The target was a luciferase-like domain-containing protein from the SAR202 cluster, possibly a single domain of it, with the sequence: MKFALFFLASWTEKDTVHQSRVYREVLEQVQYAEELGFDSLWIAEHHSSRYGIFPSLMPILSHIAAKTKTIRLGAGVSVLPFHNPIRLAEEAAMVDLLSDGRLNFGVGRGSADYEYGNFKIDFDSRDDRFREVLDIILGLWTTEDFTYHGRYY

Its binding site comprised several β-strands and the helices and loops around them. The starting design was a 64-residue minibinder: MRVFEIDDDFEDEDDLAAFAAAIVEELAGGKIEEEDYEIRFVYDDDDDDDDNPLGALISYKEVN

Modelled complex:
Amino acid sequence: MKFALFFLASWTEKDTVHQSRVYREVLEQVQYAEELGFDSLWIAEHHSSRYGIFPSLMPILSHIAAKTKTIRLGAGVSVLPFHNPIRLAEEAAMVDLLSDGRLNFGVGRGSADYEYGNFKIDFDSRDDRFREVLDIILGLWTTEDFTYHGRYY
Amino acid sequence: MRVFEIDDDFEDEDDLAAFAAAIVEELAGGKIEEEDYEIRFVYDDDDDDDDNPLGALISYKEVN
Repeated sequence: MKFALFFLASWTEKDTVHQSRVYREVLEQVQYAEELGFDSLWIAEHHSSRYGIFPSLMPILSHIAAKTKTIRLGAGVSVLPFHNPIRLAEEAAMVDLLSDGRLNFGVGRGSADYEYGNFKIDFDSRDDRFREVLDIILGLWTTEDFTYHGRYY
Repeated sequence: MRVFEIDDDFEDEDDLAAFAAAIVEELAGGKIEEEDYEIRFVYDDDDDDDDNPLGALISYKEVN
């Protein structure tokens, strides 16, 4: 039996308290979960004020990596079409190195039509974009002098 | 590093149970039966909108 902690990052916008407190509370909960022997934590990427304060996962996972020793650090998920594949590959690799190999790099295409609209990306292109970004990321990690001829990236 | 491809293309973009279940399947290493995992959503007691959980606690058995 294994345990995981998911931060879905839902909140109401009624709270006028400093958002930095939310981040500190997340860290405290993660450290407590590690003390209890949880296998992993996961954080959802959201770009809507409705769903919280984790629009970019690698910064928060890097911060958590510095304050933890054993719990695995999960992107649940990085929404690939919203990222530059070179930058995301670099940042994920840095988080993995800084955490001594604890990154669980979860990737997906997202299902939030309105977030695609905010990025000015055609929602119907999400499958093709997802595959392209993932191919580039994996190529960058495995191939010296990698070059990719993509439709979107 | 481990890479997890999550099937997160749901009709209802706010279906948090489906999202969590998709992640559980990847954590377990395959298809998992409902009796072999549990998802417990956590809510803010001060929140007057109970449809927006803060997160979830998940227990699961790995697929052999």

The binder's first strand paired with target L103, F105 and V107, and its third strand ran along target K2 to A9. Its helix lay against target F6, L8 and W42. All structures and effects on binding described here came from computation rather than experiment. Each mutant was made from, and compared with, the best design so far, termed the baseline.

The first mutant, A20->L, was a predicted improvement on the baseline. Alanine at this helix position had made no lasting contact, whereas leucine reached target F6, probably covering more of the aromatic ring with its longer nonpolar side chain. The substitution was retained.

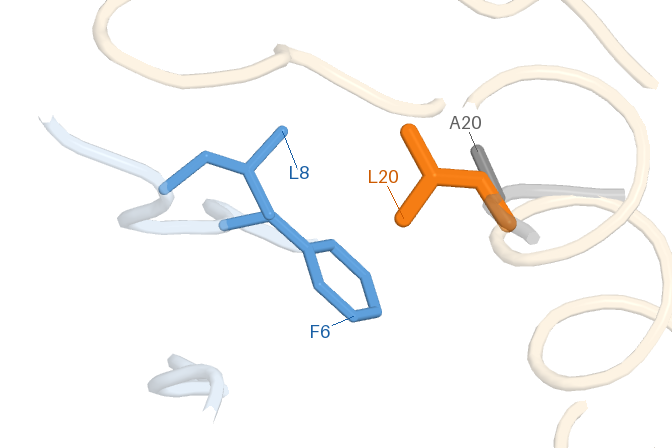
A20->L is shown with the old side chain in gray, the new one in orange and target F6 and L8 in blue. Here and below, any dashes link polar atoms that lie close in one sampled model; the discussion ignores those that don't recur across predictions.

Together, V3->I, L57->I and K61->E seemed inconsequential for predicted binding. In the first strand, I3 added target W141 to the existing contact with F105, while in the third, I57 kept target F38 but lost L5. Loop residue E61 stayed against target M1 and gained a hydrogen bond to its backbone. Gains and losses may have cancelled, and the baseline stood.

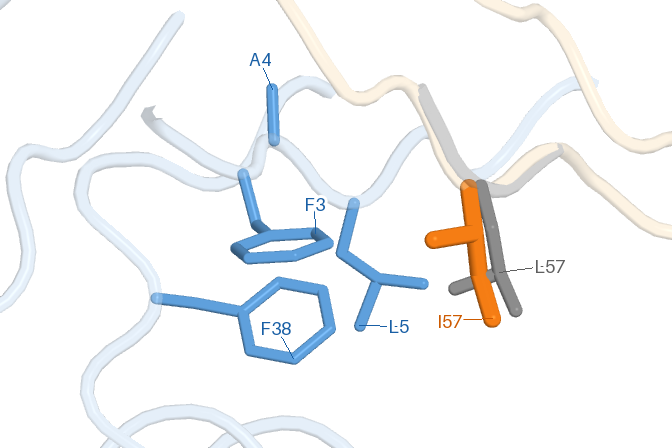
L57->I is shown with target F3, A4, L5 and F38.

Under G55->K and I58->M, both in the third strand, the modelled interface became stronger. Glycine had only grazed the target, but lysine lay against target L5 and F7 and hydrogen-bonded to Q29, as suits a long hydrocarbon stem with a polar tip. Methionine preserved the pairing with target A4 and extended to F6. Either could have supplied the gain, which came despite lost contacts at binder E13 and I23. Both were carried forward.

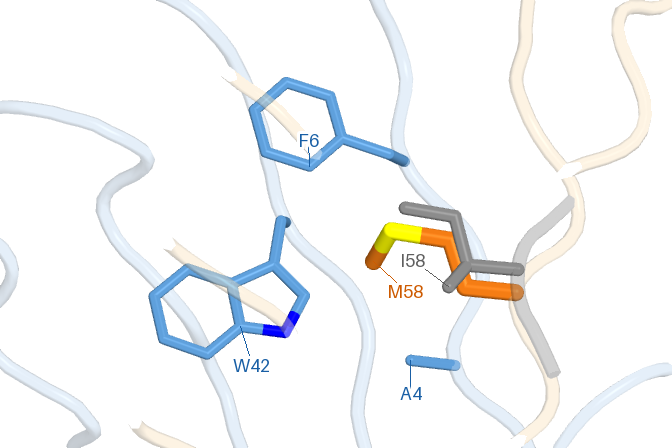
I58->M is shown with target A4, F6 and W42.

S59->A left predicted affinity about as it was and was not adopted. Both side chains rested against target M1 and F3, suggesting that the hydroxyl contributed little at this third-strand position.

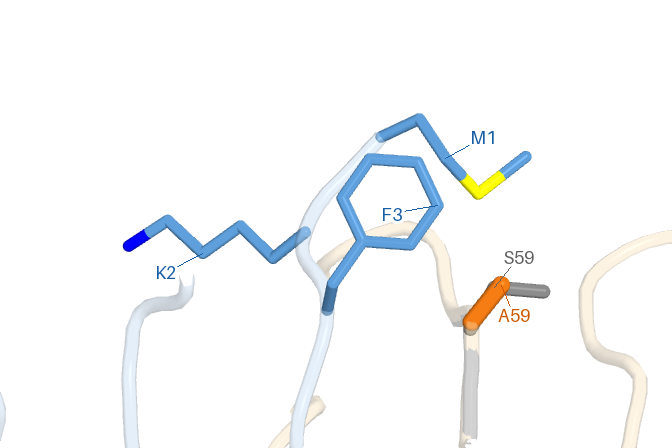
S59->A is shown with target M1, K2 and F3.

The mutant combining R2->I and F19->Y showed greatly reduced predicted binding and was discarded. In the baseline, the backbone of R2 had paired with target L103 and F105, and helix residue F19 had touched target F6 and V77. The mutant could not be placed reliably on the target, so its contacts offered no explanation, and neither substitution could be singled out.

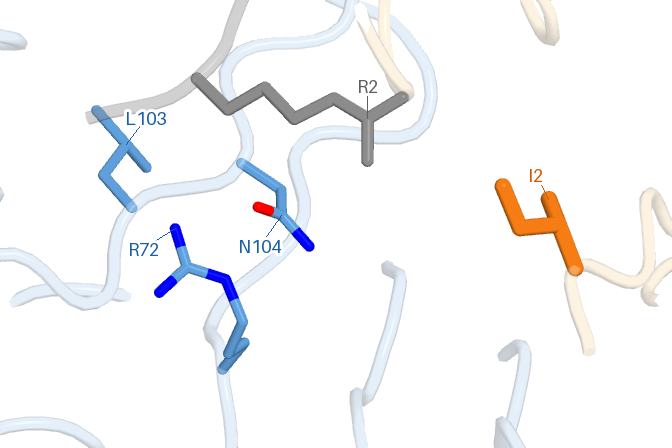
R2->I is laid onto the baseline's pose beside target R72, L103 and N104.

With E5->D, Y60->E and K61->F, the computed complex weakened sharply, and the baseline was kept. First-strand E5 had formed a salt bridge with target R131 and touched F130 and L134. Binder Y60 had paired with target K2, and K61 had rested on target M1. A shorter acid at position 5 or the loss of the ring at 60 might have been responsible, but no dependable structure emerged to support either idea.

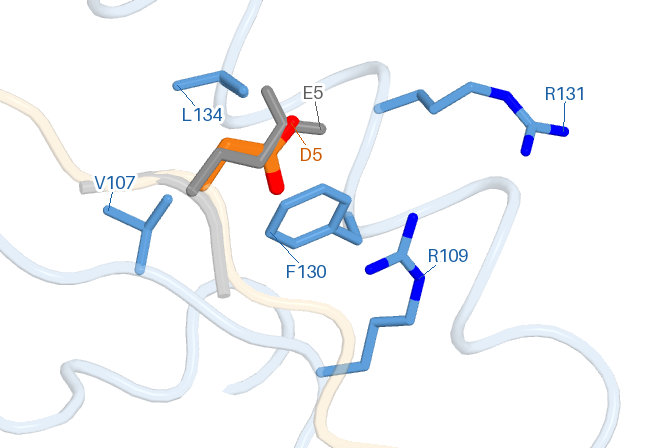
E5->D is shown with target V107, R109, F130, R131 and L134.

The combination of D15->E, A21->K and S59->A was a predicted advance on the baseline and replaced it. Neither helix position, 15 or 21, engaged the target steadily before or after, and A59 kept serine's contacts. Elsewhere, binder E5 gained target V107, D8 exchanged packing against target R109 for V77, and F10 gained a backbone hydrogen bond to target S111. Since S59->A alone had been neutral, the helix substitutions may have helped indirectly.

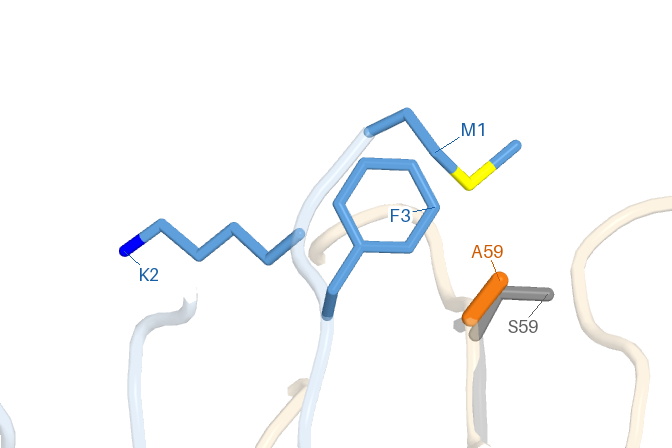
S59->A is shown beside target M1, K2 and F3.

Placed in the baseline's helix, L16->F and F19->Y appeared unfavorable to predicted binding and were dropped. F16 met target L8 as leucine had, while Y19 kept target F6 and V77 and added hydrogen bonds to the backbone of G76 and V77. These bonds may not have repaid the cost of burying a hydroxyl, or F16 may have been too bulky. Y19 had now featured in two poorer mutants, though never alone.

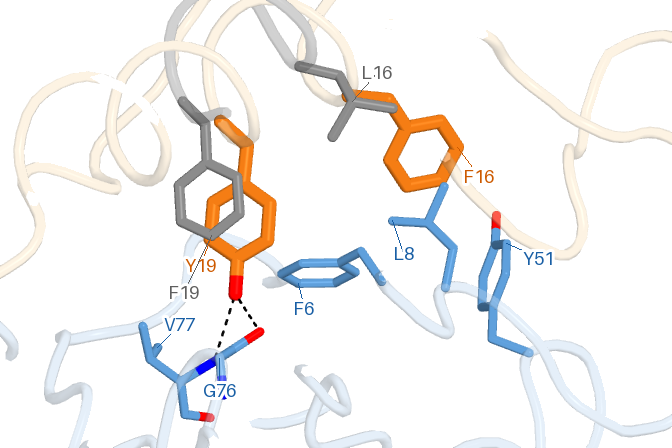
L16->F and F19->Y are shown with target F6, L8, Y51, G76 and V77.

Under F10->Y, the modelled interface became neither stronger nor weaker, and the baseline stood. This loop residue bonded to target S111 through its backbone in both forms, which probably made the added hydroxyl unimportant.

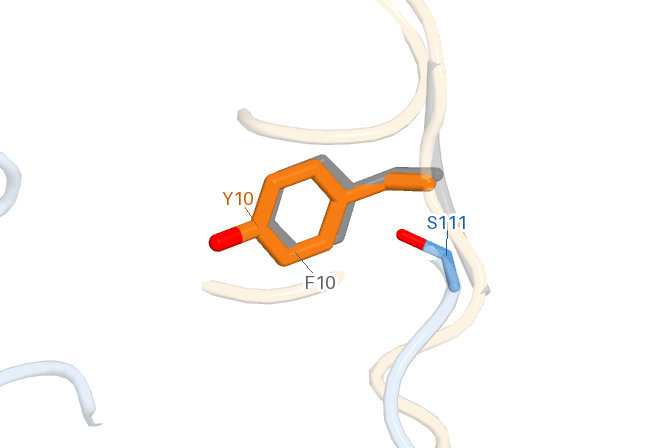
F10->Y is shown with target S111.

Introduced together, F10->Y, E13->L and V24->L improved predicted affinity, and all were retained. Y10 kept the backbone bond to target S111, and helix positions 13 and 24 had no persistent target contact in either form. An unfavorable approach of binder D44 to target D15 disappeared, but the substituted residues' own contacts did not explain the gain. The neutrality of F10->Y alone pointed to the leucines or to the combination.

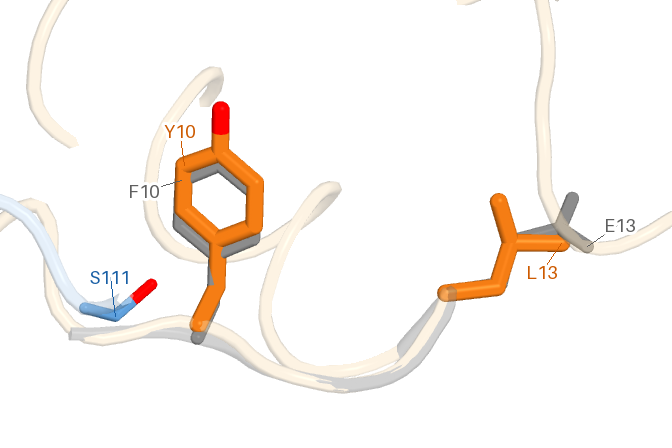
F10->Y and E13->L are shown with target S111.

The mutant carrying M1->I, E38->Y and A59->V showed much weaker computed binding and was set aside. Binder M1 had nestled among target A92, D96, L103, F105 and W141. Isoleucine kept the backbone bond to D96 but lost A92 and F105, plausibly because a branched, shorter chain could not reach as far. Second-strand position 38 remained out of steady contact, and V59 touched target M1 and F3 as alanine had. Position 1 was thus the likeliest cause, although it was not isolated.

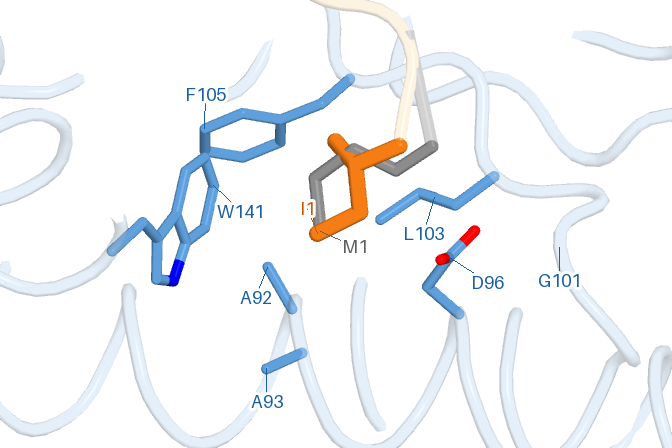
M1->I is shown with target residues including A92, D96, L103, F105 and W141.

With E25->D in the helix and V42->I in the second strand, the predicted complex held about as before. Neither position made regular contact with the target in either form. Binder F4 lost its packing against target F105 without evident cost, and neither substitution was kept.

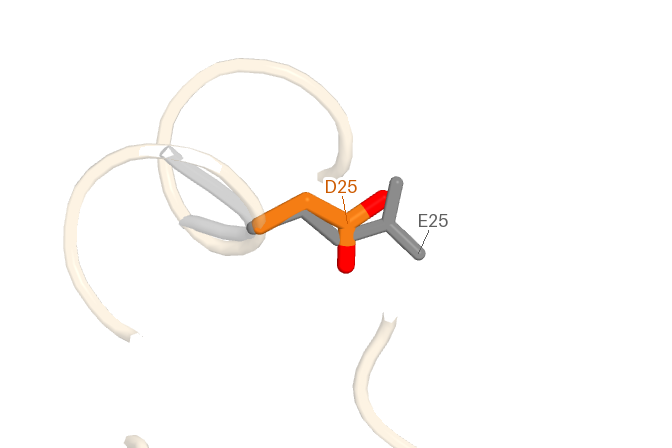
E25->D is shown with no target residue near enough to draw.

Y60->R was a large predicted regression from the baseline and was rejected. Tyrosine had paired with the backbone of target K2, lain against that residue and hydrogen-bonded to target D39. No reliable bound arrangement was found with arginine. Charge repulsion from K2 was conceivable, but the earlier mutant containing Y60->E had also fared badly, making loss of the tyrosine's ring and hydroxyl the simpler inference.

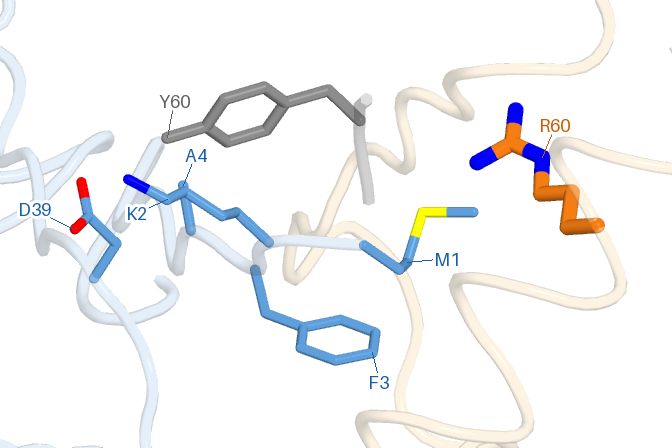
Y60->R is laid onto the baseline's pose beside target M1 to A4 and D39.

E25->D, K31->P and D45->E together seemed to matter little for computed binding, so the baseline remained. The helix position and both loop positions lacked stable target contacts before and after, consistent with that indifference.

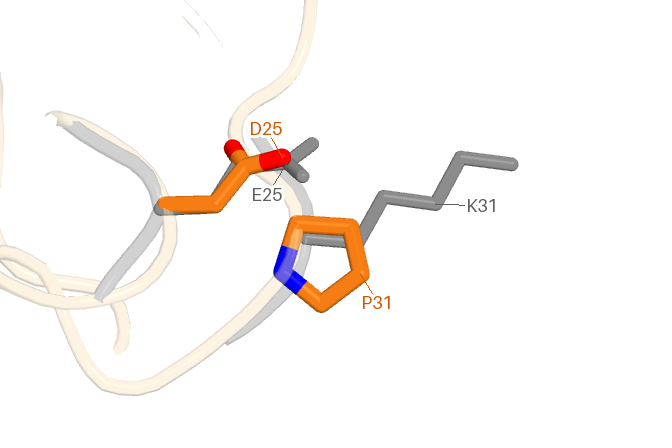
E25->D and K31->P are shown with no target residue within drawing range.

Under K31->P alone, the modelled interface was likewise about as strong as before. Neither residue engaged the target steadily, and the loop apparently tolerated proline's restricted backbone. The substitution was not adopted.

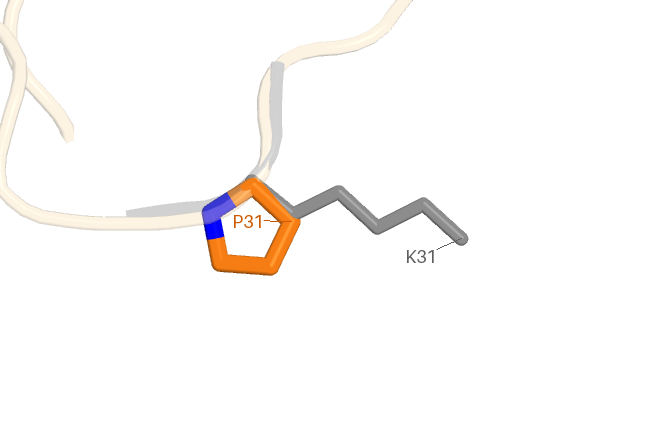
K31->P is shown with no target residue close enough to include.

D44->S and E62->D, both in loops, left expected affinity essentially unchanged and were not retained. Serine gave up a contact with target T12, while the shorter acid at 62 preserved both the packing and the salt bridge with target K2. Charge may therefore have mattered more than length there.

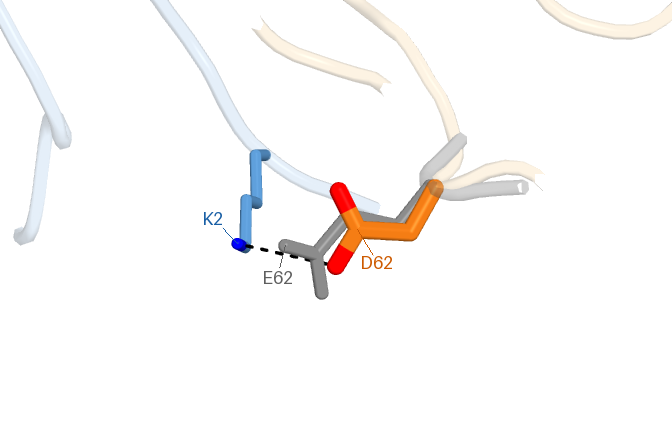
E62->D is shown with target K2.

The best design overall carried F10->Y, E13->L, D15->E, A20->L, A21->K, V24->L, G55->K, I58->M and S59->A. It was predicted to bind far better than the starting design, with a confidently modelled interface, and had the sequence: MRVFEIDDDYEDLDELAAFLKAILEELAGGKIEEEDYEIRFVYDDDDDDDDNPLKALMAYKEVN

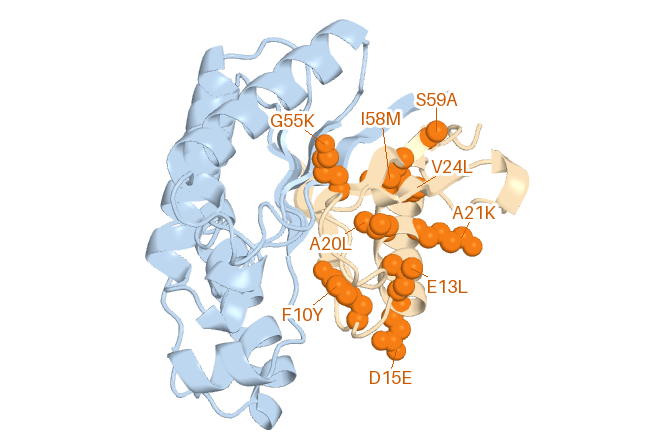
The final complex is shown with the target in pale blue, the binder in pale orange and the side chains that differ from the start as orange spheres.

For this target, the predictions favored a binder that paired its first and third strands with the target's strands and covered target F6, L8 and W42 with nonpolar helix residues at 16, 19, 20, 23 and 27. Leucine at 20 was the only individually demonstrated gain, while lysine at 55 and methionine at 58 helped as a pair. The favored design also kept a flexible methionine at 1, glutamate at 5 facing target R131, tyrosine at 60 beside target K2 and D39, and an acid at 62, where either length served. Serine and alanine both suited position 59.

The predictions argued most directly against arginine at 60. Less certainly, because they occurred only in combinations, they discouraged isoleucine at 1 or 2, aspartate at 5, phenylalanine at 16, tyrosine at 19 and glutamate at 60. Helix positions without target contacts appeared worth varying, provided the strand pairing and nonpolar packing were preserved.